Mutating a nanobody against an Azorhizobium response regulator domain

The target was a response regulatory domain-containing protein from Azorhizobium, possibly just one domain of it.

Target sequence: MASAAYRPDLSDASPTVLVAEDDAFLRLMIADALRDAGITVIEAATADEAFTALAAGLVVHAVFTDVRMPGSMDGVELRRRLGAHWPDLPVVVTSGDLDPTVAAQLPDFVAKPYDLETVVVLILDRLRG

Starting nanobody: QVQLVESGGGLVQPGGSLRLSCVDSRSISSNYYTNWYRQAPGKERELVAALTIGGRTKYADSVKGRFTISRDNAKNTVYLQMRDLKPEDTAVYYCNLYDARFARGTPWGQGTQVTVSS

The predicted pose of the binder on its target:
Amino acid sequence: MASAAYRPDLSDASPTVLVAEDDAFLRLMIADALRDAGITVIEAATADEAFTALAAGLVVHAVFTDVRMPGSMDGVELRRRLGAHWPDLPVVVTSGDLDPTVAAQLPDFVAKPYDLETVVVLILDRLRG
Amino acid sequence: QVQLVESGGGLVQPGGSLRLSCVDSRSISSNYYTNWYRQAPGKERELVAALTIGGRTKYADSVKGRFTISRDNAKNTVYLQMRDLKPEDTAVYYCNLYDARFARGTPWGQGTQVTVSS
């Protein structure tokens, strides 16, 4: 795994997105699509891994997280914690089985199955703002 | 239970071409990622090609430029066009539909044998 510690130089750096997804195939596919769009991608297989890396000082510009993952927290809880620590960090949540009323409460939600290009466009948009 | 049926394999000389087919009886491939894997004797199964819901393709480095994955939704069929075949491509080839909502692929079928021999 490439070094998680990254301090971007705004003149030269590509944006960095953390992808938290426990399914290795889907994680590969979304990471590949984001990388093709010029984004540096850090992969995590669990929300715990993702949070630990950020708490240890990994600098990212957006997070894309699944809801259901092994470990002590799910992606909804990850989003809550990230919002408490880094309120300006965009967090996009994806799920195939999240209750629609819960999903409607999330500012950035992508239902599975998703078009990879739709996710890339959404992430790029959030990186602008 | 849905079964994927692979076909189109065979014996071919190096440099030859084959087109593999995978038919999905449930007509649901437009809602899934569609993949081809292969397994050579004594090796682990490896991803060869993937086709996403939105039409993006991904290929193993060893087959880039030689293999093309495509889908015909009207026929519920996914194809793997293999050109410039090499002995290293000898394997049983499997197709697999992947449902990203539930992180699950379809069960593996019998596959179709491709043998490239000089």

The site combined helical residues (Phe25, Leu26, Leu28, Met29, Asp32, Ala33, Asp36, Leu116) with loop residues (Asp23 and Lys112 to Asp115). Numbering is sequential along each chain. All structures and outcomes here were computed, with no effect on binding measured by experiment. Every mutation was in the nanobody, and each mutant was compared with the parent, the best design up to then.

1. With phenylalanine in place of Tyr33, serine in place of Gly54 and tyrosine in place of Arg56, the mutant ranked lower. In the parent, Tyr33 lay against the target's Phe25, Leu26, Met29 and Leu116, Gly54 grazed Asp115, and Arg56 formed salt bridges with Asp36 and Glu117. The mutant could not be placed reliably, so no single cause emerged.

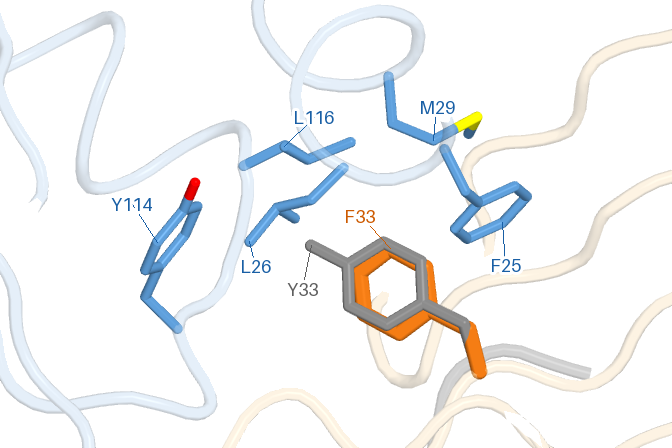
Phenylalanine in place of Tyr33, overlaid on the parent's pose near Phe25, Leu26 and Met29, with the old side chain gray, the new orange and target residues blue. In every panel, a dashed line is a polar contact in that particular model; the text follows the consensus of the predictions, so the two can differ.

2. Phenylalanine in place of Lys58 and serine in place of Ala103 improved the modelled interface, and both were carried forward. Phe58 gave up lysine's salt bridge to the target's Asp32 but still rested on Leu28, Met29 and Asp32, a largely greasy patch that plausibly suits a ring. Ser103 gained a hydrogen bond to the target's Asp23, while the nanobody's Tyr33 lost touch with Leu26. Either mutation could explain the gain.

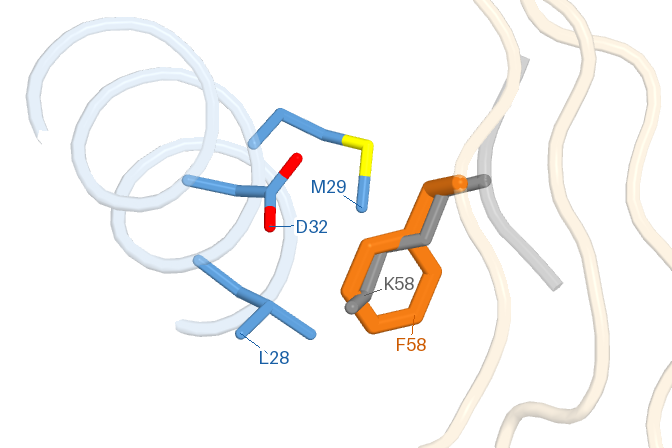
Phenylalanine in place of Lys58, beside target Leu28, Met29 and Asp32.

3. Arginine in place of Tyr33, together with tryptophan in place of Tyr98, was strongly disfavored by the calculation. Tyr33 had covered the target's Phe25 and Met29, and Tyr98, in CDR3, had touched Phe25 and hydrogen-bonded to Asp23. No dependable pose emerged. A charge beside nonpolar residues or a bulkier ring could each have interfered.

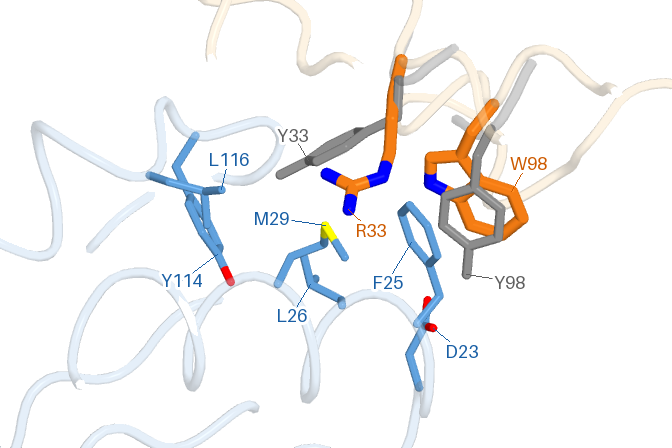
Arginine in place of Tyr33 and tryptophan in place of Tyr98, overlaid on the parent's pose near target Asp23, Phe25 and Met29.

4. A mutant carrying serine in place of Thr34, tyrosine in place of Arg56 and tryptophan in place of Tyr98 scored far below the parent. Thr34 had no stable contact with the target, but the other mutations removed Arg56's charge and Tyr98's hydroxyl, both paired with target carboxylates. The pose was too uncertain to separate their effects.

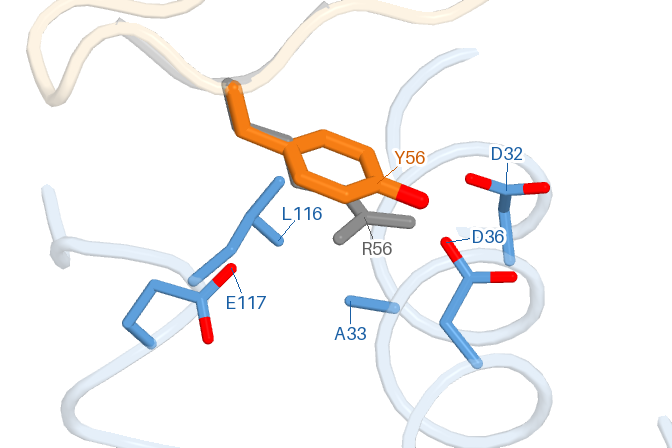
Tyrosine in place of Arg56, overlaid on the parent's pose near target Asp32, Asp36 and Glu117.

5. Tryptophan in place of Tyr98, alone, ranked far lower. It yielded no reliable pose, and this mutation could by itself account for the previous two results. The double ring may have been too large for the space beside the target's Asp23 and Phe25.

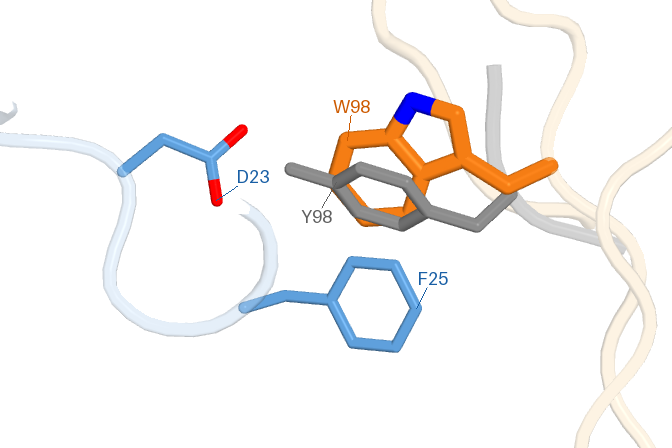
Tryptophan in place of Tyr98, overlaid on the parent's pose near target Asp23 and Phe25.

6. With phenylalanine in place of Tyr33, tyrosine in place of Arg56 and glutamate in place of Phe58, the modelled interface deteriorated sharply. Phe58 had lain on the target's Leu28, Met29 and Asp32, where glutamate would set a negative charge beside another. That explanation remained an inference, since the mutations came together and the pose was uncertain.

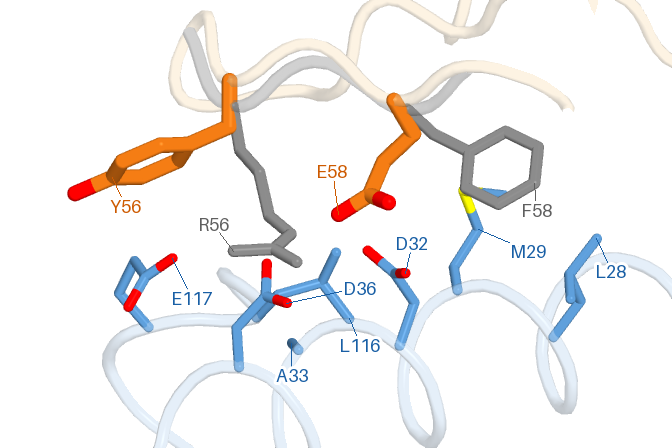
Tyrosine in place of Arg56 and glutamate in place of Phe58, overlaid on the parent's pose near target Met29, Asp32 and Asp36.

7. Phenylalanine in place of Tyr33, proline in place of Ile53 and glutamate in place of Phe58 proved far inferior by the score. Again the nanobody could not be positioned with confidence. Ile53 had no lasting target contact in this parent, but proline could have distorted CDR2. Phe33 and Glu58, shared with the previous mutant, were also suspects.

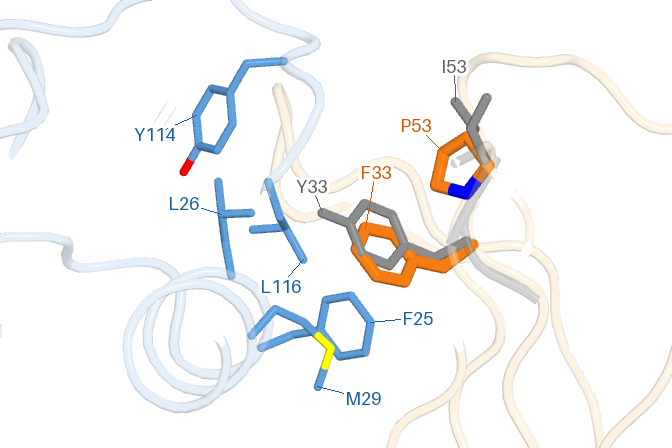
Phenylalanine in place of Tyr33 and proline in place of Ile53, overlaid on the parent's pose near target Phe25, Met29 and Tyr114.

8. Serine in place of Thr52, tyrosine in place of Arg56 and serine in place of Phe102 gave a mutant that ranked far lower. Thr52 had touched the target's Leu116, and Arg56 had reached Ala33, Asp36 and Glu117. Phe102 had no persistent target contact, though it may have supported CDR3. Without a trustworthy pose, the contacts could not settle the cause.

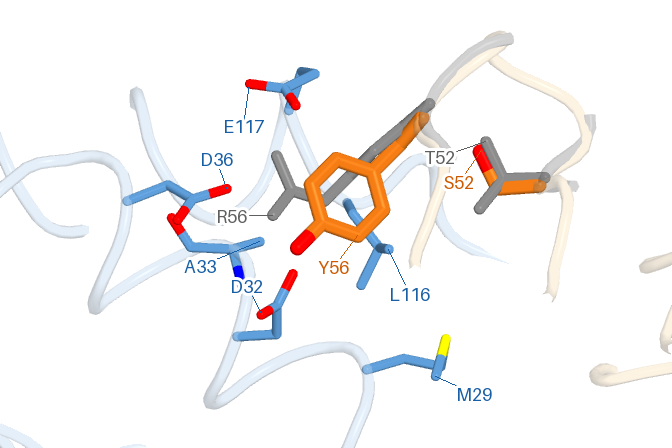
Tyrosine in place of Arg56 and serine in place of Thr52, overlaid on the parent's pose near target Asp32, Asp36 and Leu116.

9. Serine in place of Thr34, serine in place of Thr52 and tyrosine in place of Arg56 scored above the parent, and all three were kept. Tyr56 traded arginine's salt bridges for hydrogen bonds to the target's Asp32 and Asp36 side chains and the backbone of Asp32 and Ala33. It also lay against those residues and Leu116. Ser52 still touched Leu116, and Ser34 made no lasting contact. Tyr56 was a plausible but unisolated source of the gain. The contrast with mutant 8 suggested that retaining Phe102, or adding Ser34, mattered too.

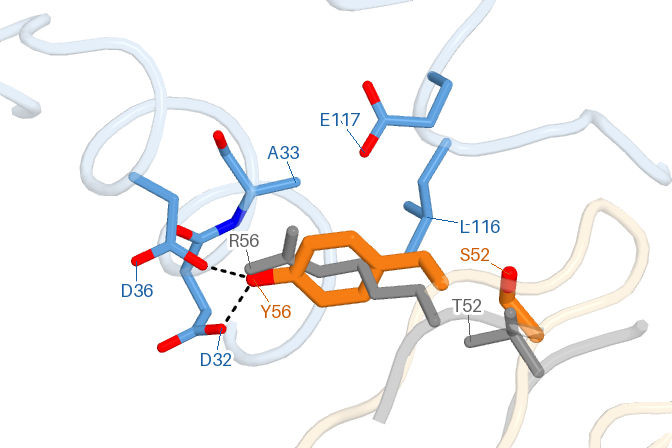
Tyrosine in place of Arg56 and serine in place of Thr52, beside target Asp32, Ala33, Asp36 and Leu116.

10. The calculation strongly disfavored glycine in place of Asn35 combined with glutamate in place of Tyr56. No credible pose was found. Glycine removed a side chain that had touched the target's Phe25, and glutamate would probably be repelled by Asp32 and Asp36, which had accepted tyrosine's hydrogen bonds.

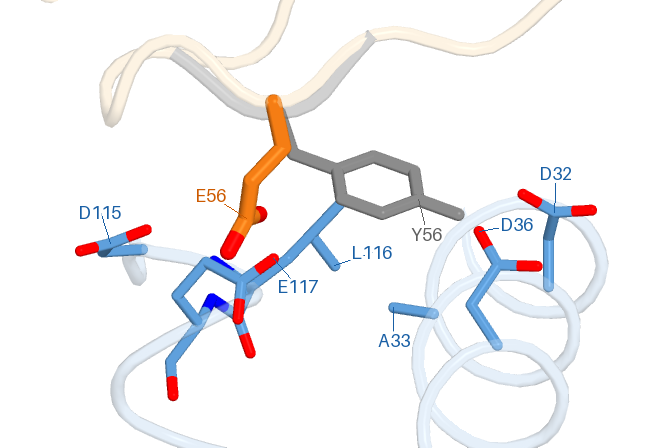
Glutamate in place of Tyr56, overlaid on the parent's pose near target Asp32, Asp36 and Glu117.

11. Isoleucine in place of Phe58 was far inferior by the score. It still touched the target's Leu28, Met29 and Asp32, although the nanobody's Tyr56 lost its hydrogen bond to the Ala33 backbone. So small a change in contacts hardly explained so large a drop. A flat ring may have covered the helix better than a branched chain.

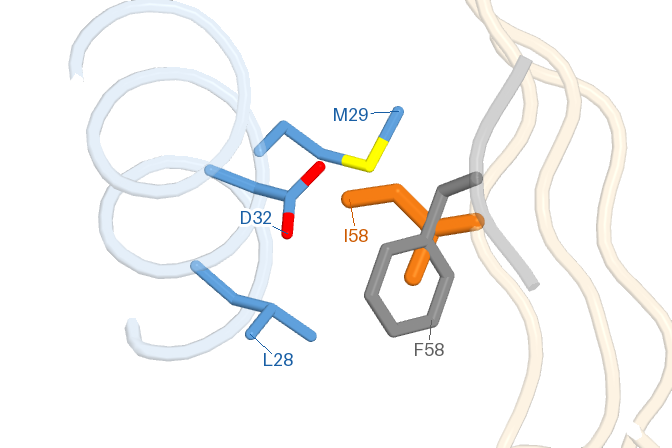
Isoleucine in place of Phe58, beside target Leu28, Met29 and Asp32.

12. With phenylalanine in place of Tyr98, the mutant ranked higher and became the parent. Tyr98 had hydrogen-bonded to the target's Asp23 and rested on Phe25. Phe98 lost that bond but nestled against Asp23, Phe25 and Leu26. Dropping the hydroxyl apparently let the ring fit better, consistent with a space too tight for tryptophan.

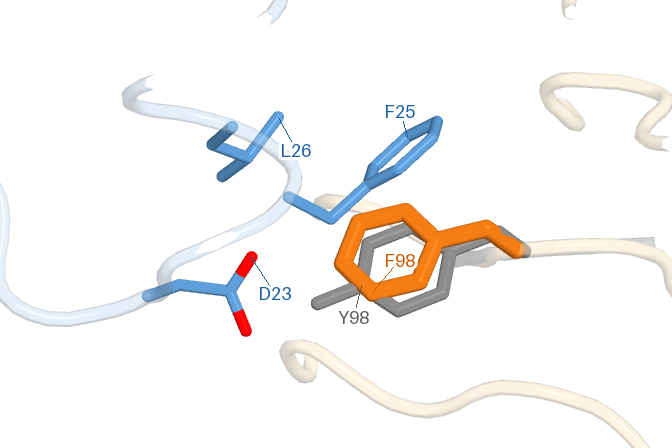
Phenylalanine in place of Tyr98, beside target Asp23, Phe25 and Leu26.

13. Glycine in place of Ala50 and asparagine in place of Tyr56 made the modelled interface deteriorate greatly. Ala50's methyl group had met the target's Phe25 and Met29, while Tyr56 had reached Asp32, Ala33, Asp36 and Leu116. Both replacements were smaller and may have left gaps, but the pose was too doubtful to tell.

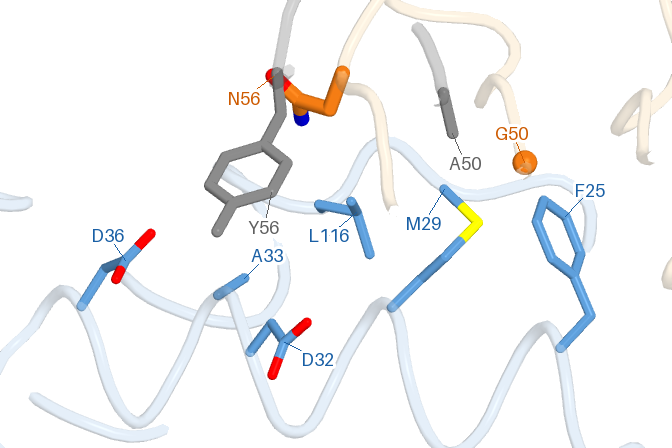
Asparagine in place of Tyr56 and glycine in place of Ala50, overlaid on the parent's pose near target Phe25, Met29, Asp32 and Asp36.

14. Valine in place of Ile53 scored about level with the parent and was not adopted. Both side chains touched the target's Pro113, suggesting that isoleucine's extra carbon added little.

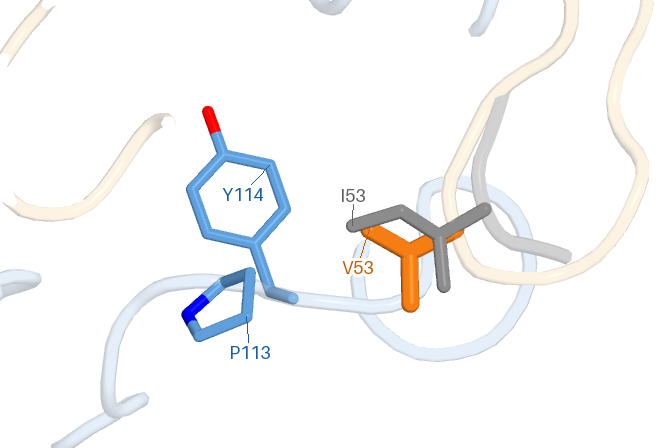
Valine in place of Ile53, beside target Pro113 and Tyr114.

15. Isoleucine in place of Tyr56 was disfavored by the calculation. It kept the contact with the target's Leu116 but lost the packing on Asp32 and Ala33 and all of tyrosine's hydrogen bonds. This position appeared to need reach and a polar tip as well as hydrophobic bulk.

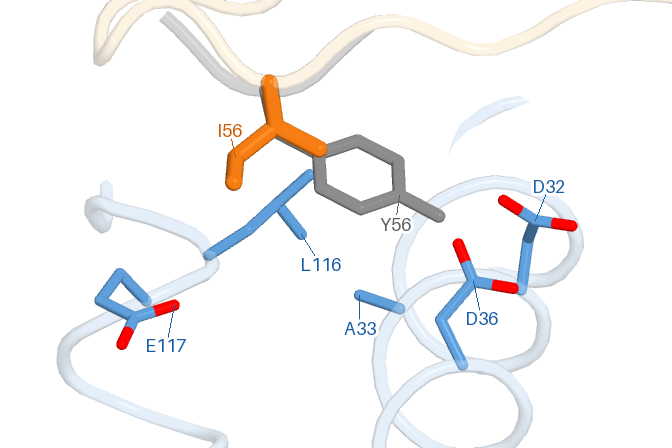
Isoleucine in place of Tyr56, near target Asp32, Ala33, Asp36 and Leu116.

16. Asparagine in place of Tyr56, paired with leucine in place of Phe98, scored far below the parent. This removed one ring from beside the target's Asp32 and Ala33 and another from beside Phe25 and Leu26. No secure pose remained, and either loss could have been responsible.

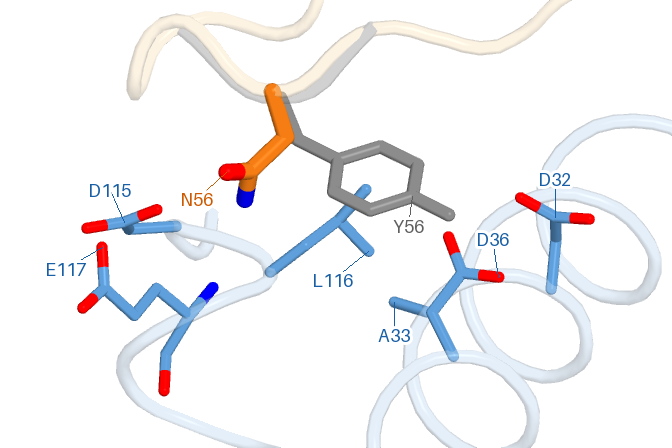
Asparagine in place of Tyr56, overlaid on the parent's pose near target Asp32, Ala33 and Asp36.

The best design was mutant 12, carrying Ser34, Ser52, Tyr56, Phe58, Phe98 and Ser103. It ranked far higher than the starting nanobody, and its interface was predicted with moderate confidence.

Final nanobody: QVQLVESGGGLVQPGGSLRLSCVDSRSISSNYYSNWYRQAPGKERELVAALSIGGYTFYADSVKGRFTISRDNAKNTVYLQMRDLKPEDTAVYYCNLFDARFSRGTPWGQGTQVTVSS

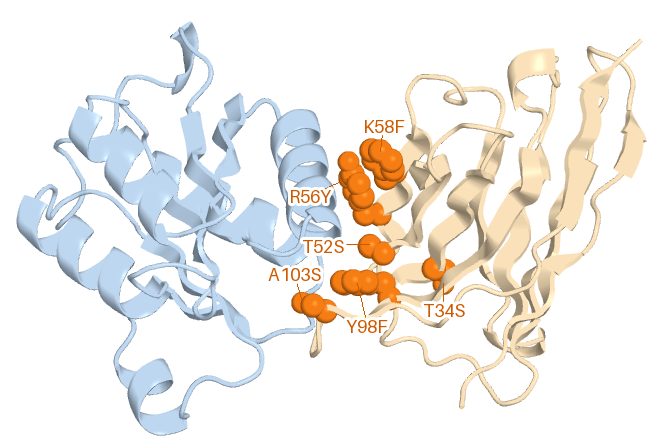
The final complex, with the target pale blue, the nanobody pale orange and side chains that differ from the start as orange spheres.

For this target, the predictions favor covering Phe25, Leu26, Leu28 and Met29 with well-fitted rings: phenylalanine at nanobody positions 58 and 98, alongside Tyr33. The nanobody's Asn35, Leu47 and Ala50 complete the packing around target Phe25. At position 56 they favor tyrosine, whose ring and hydroxyl together suit the target's Asp32, Ala33, Asp36 and Leu116. Position 53 accepts isoleucine or valine, and serines at 52 and 103 are compatible with the fit.

The predictions argue against tryptophan at 98 and isoleucine at 56 or 58, each tested alone. More tentatively, because these came only in combinations, they discourage glutamate at 56 or 58 near the target's aspartates, asparagine at 56, glycine at 35 or 50, and replacing the nanobody's Tyr33 or Phe102.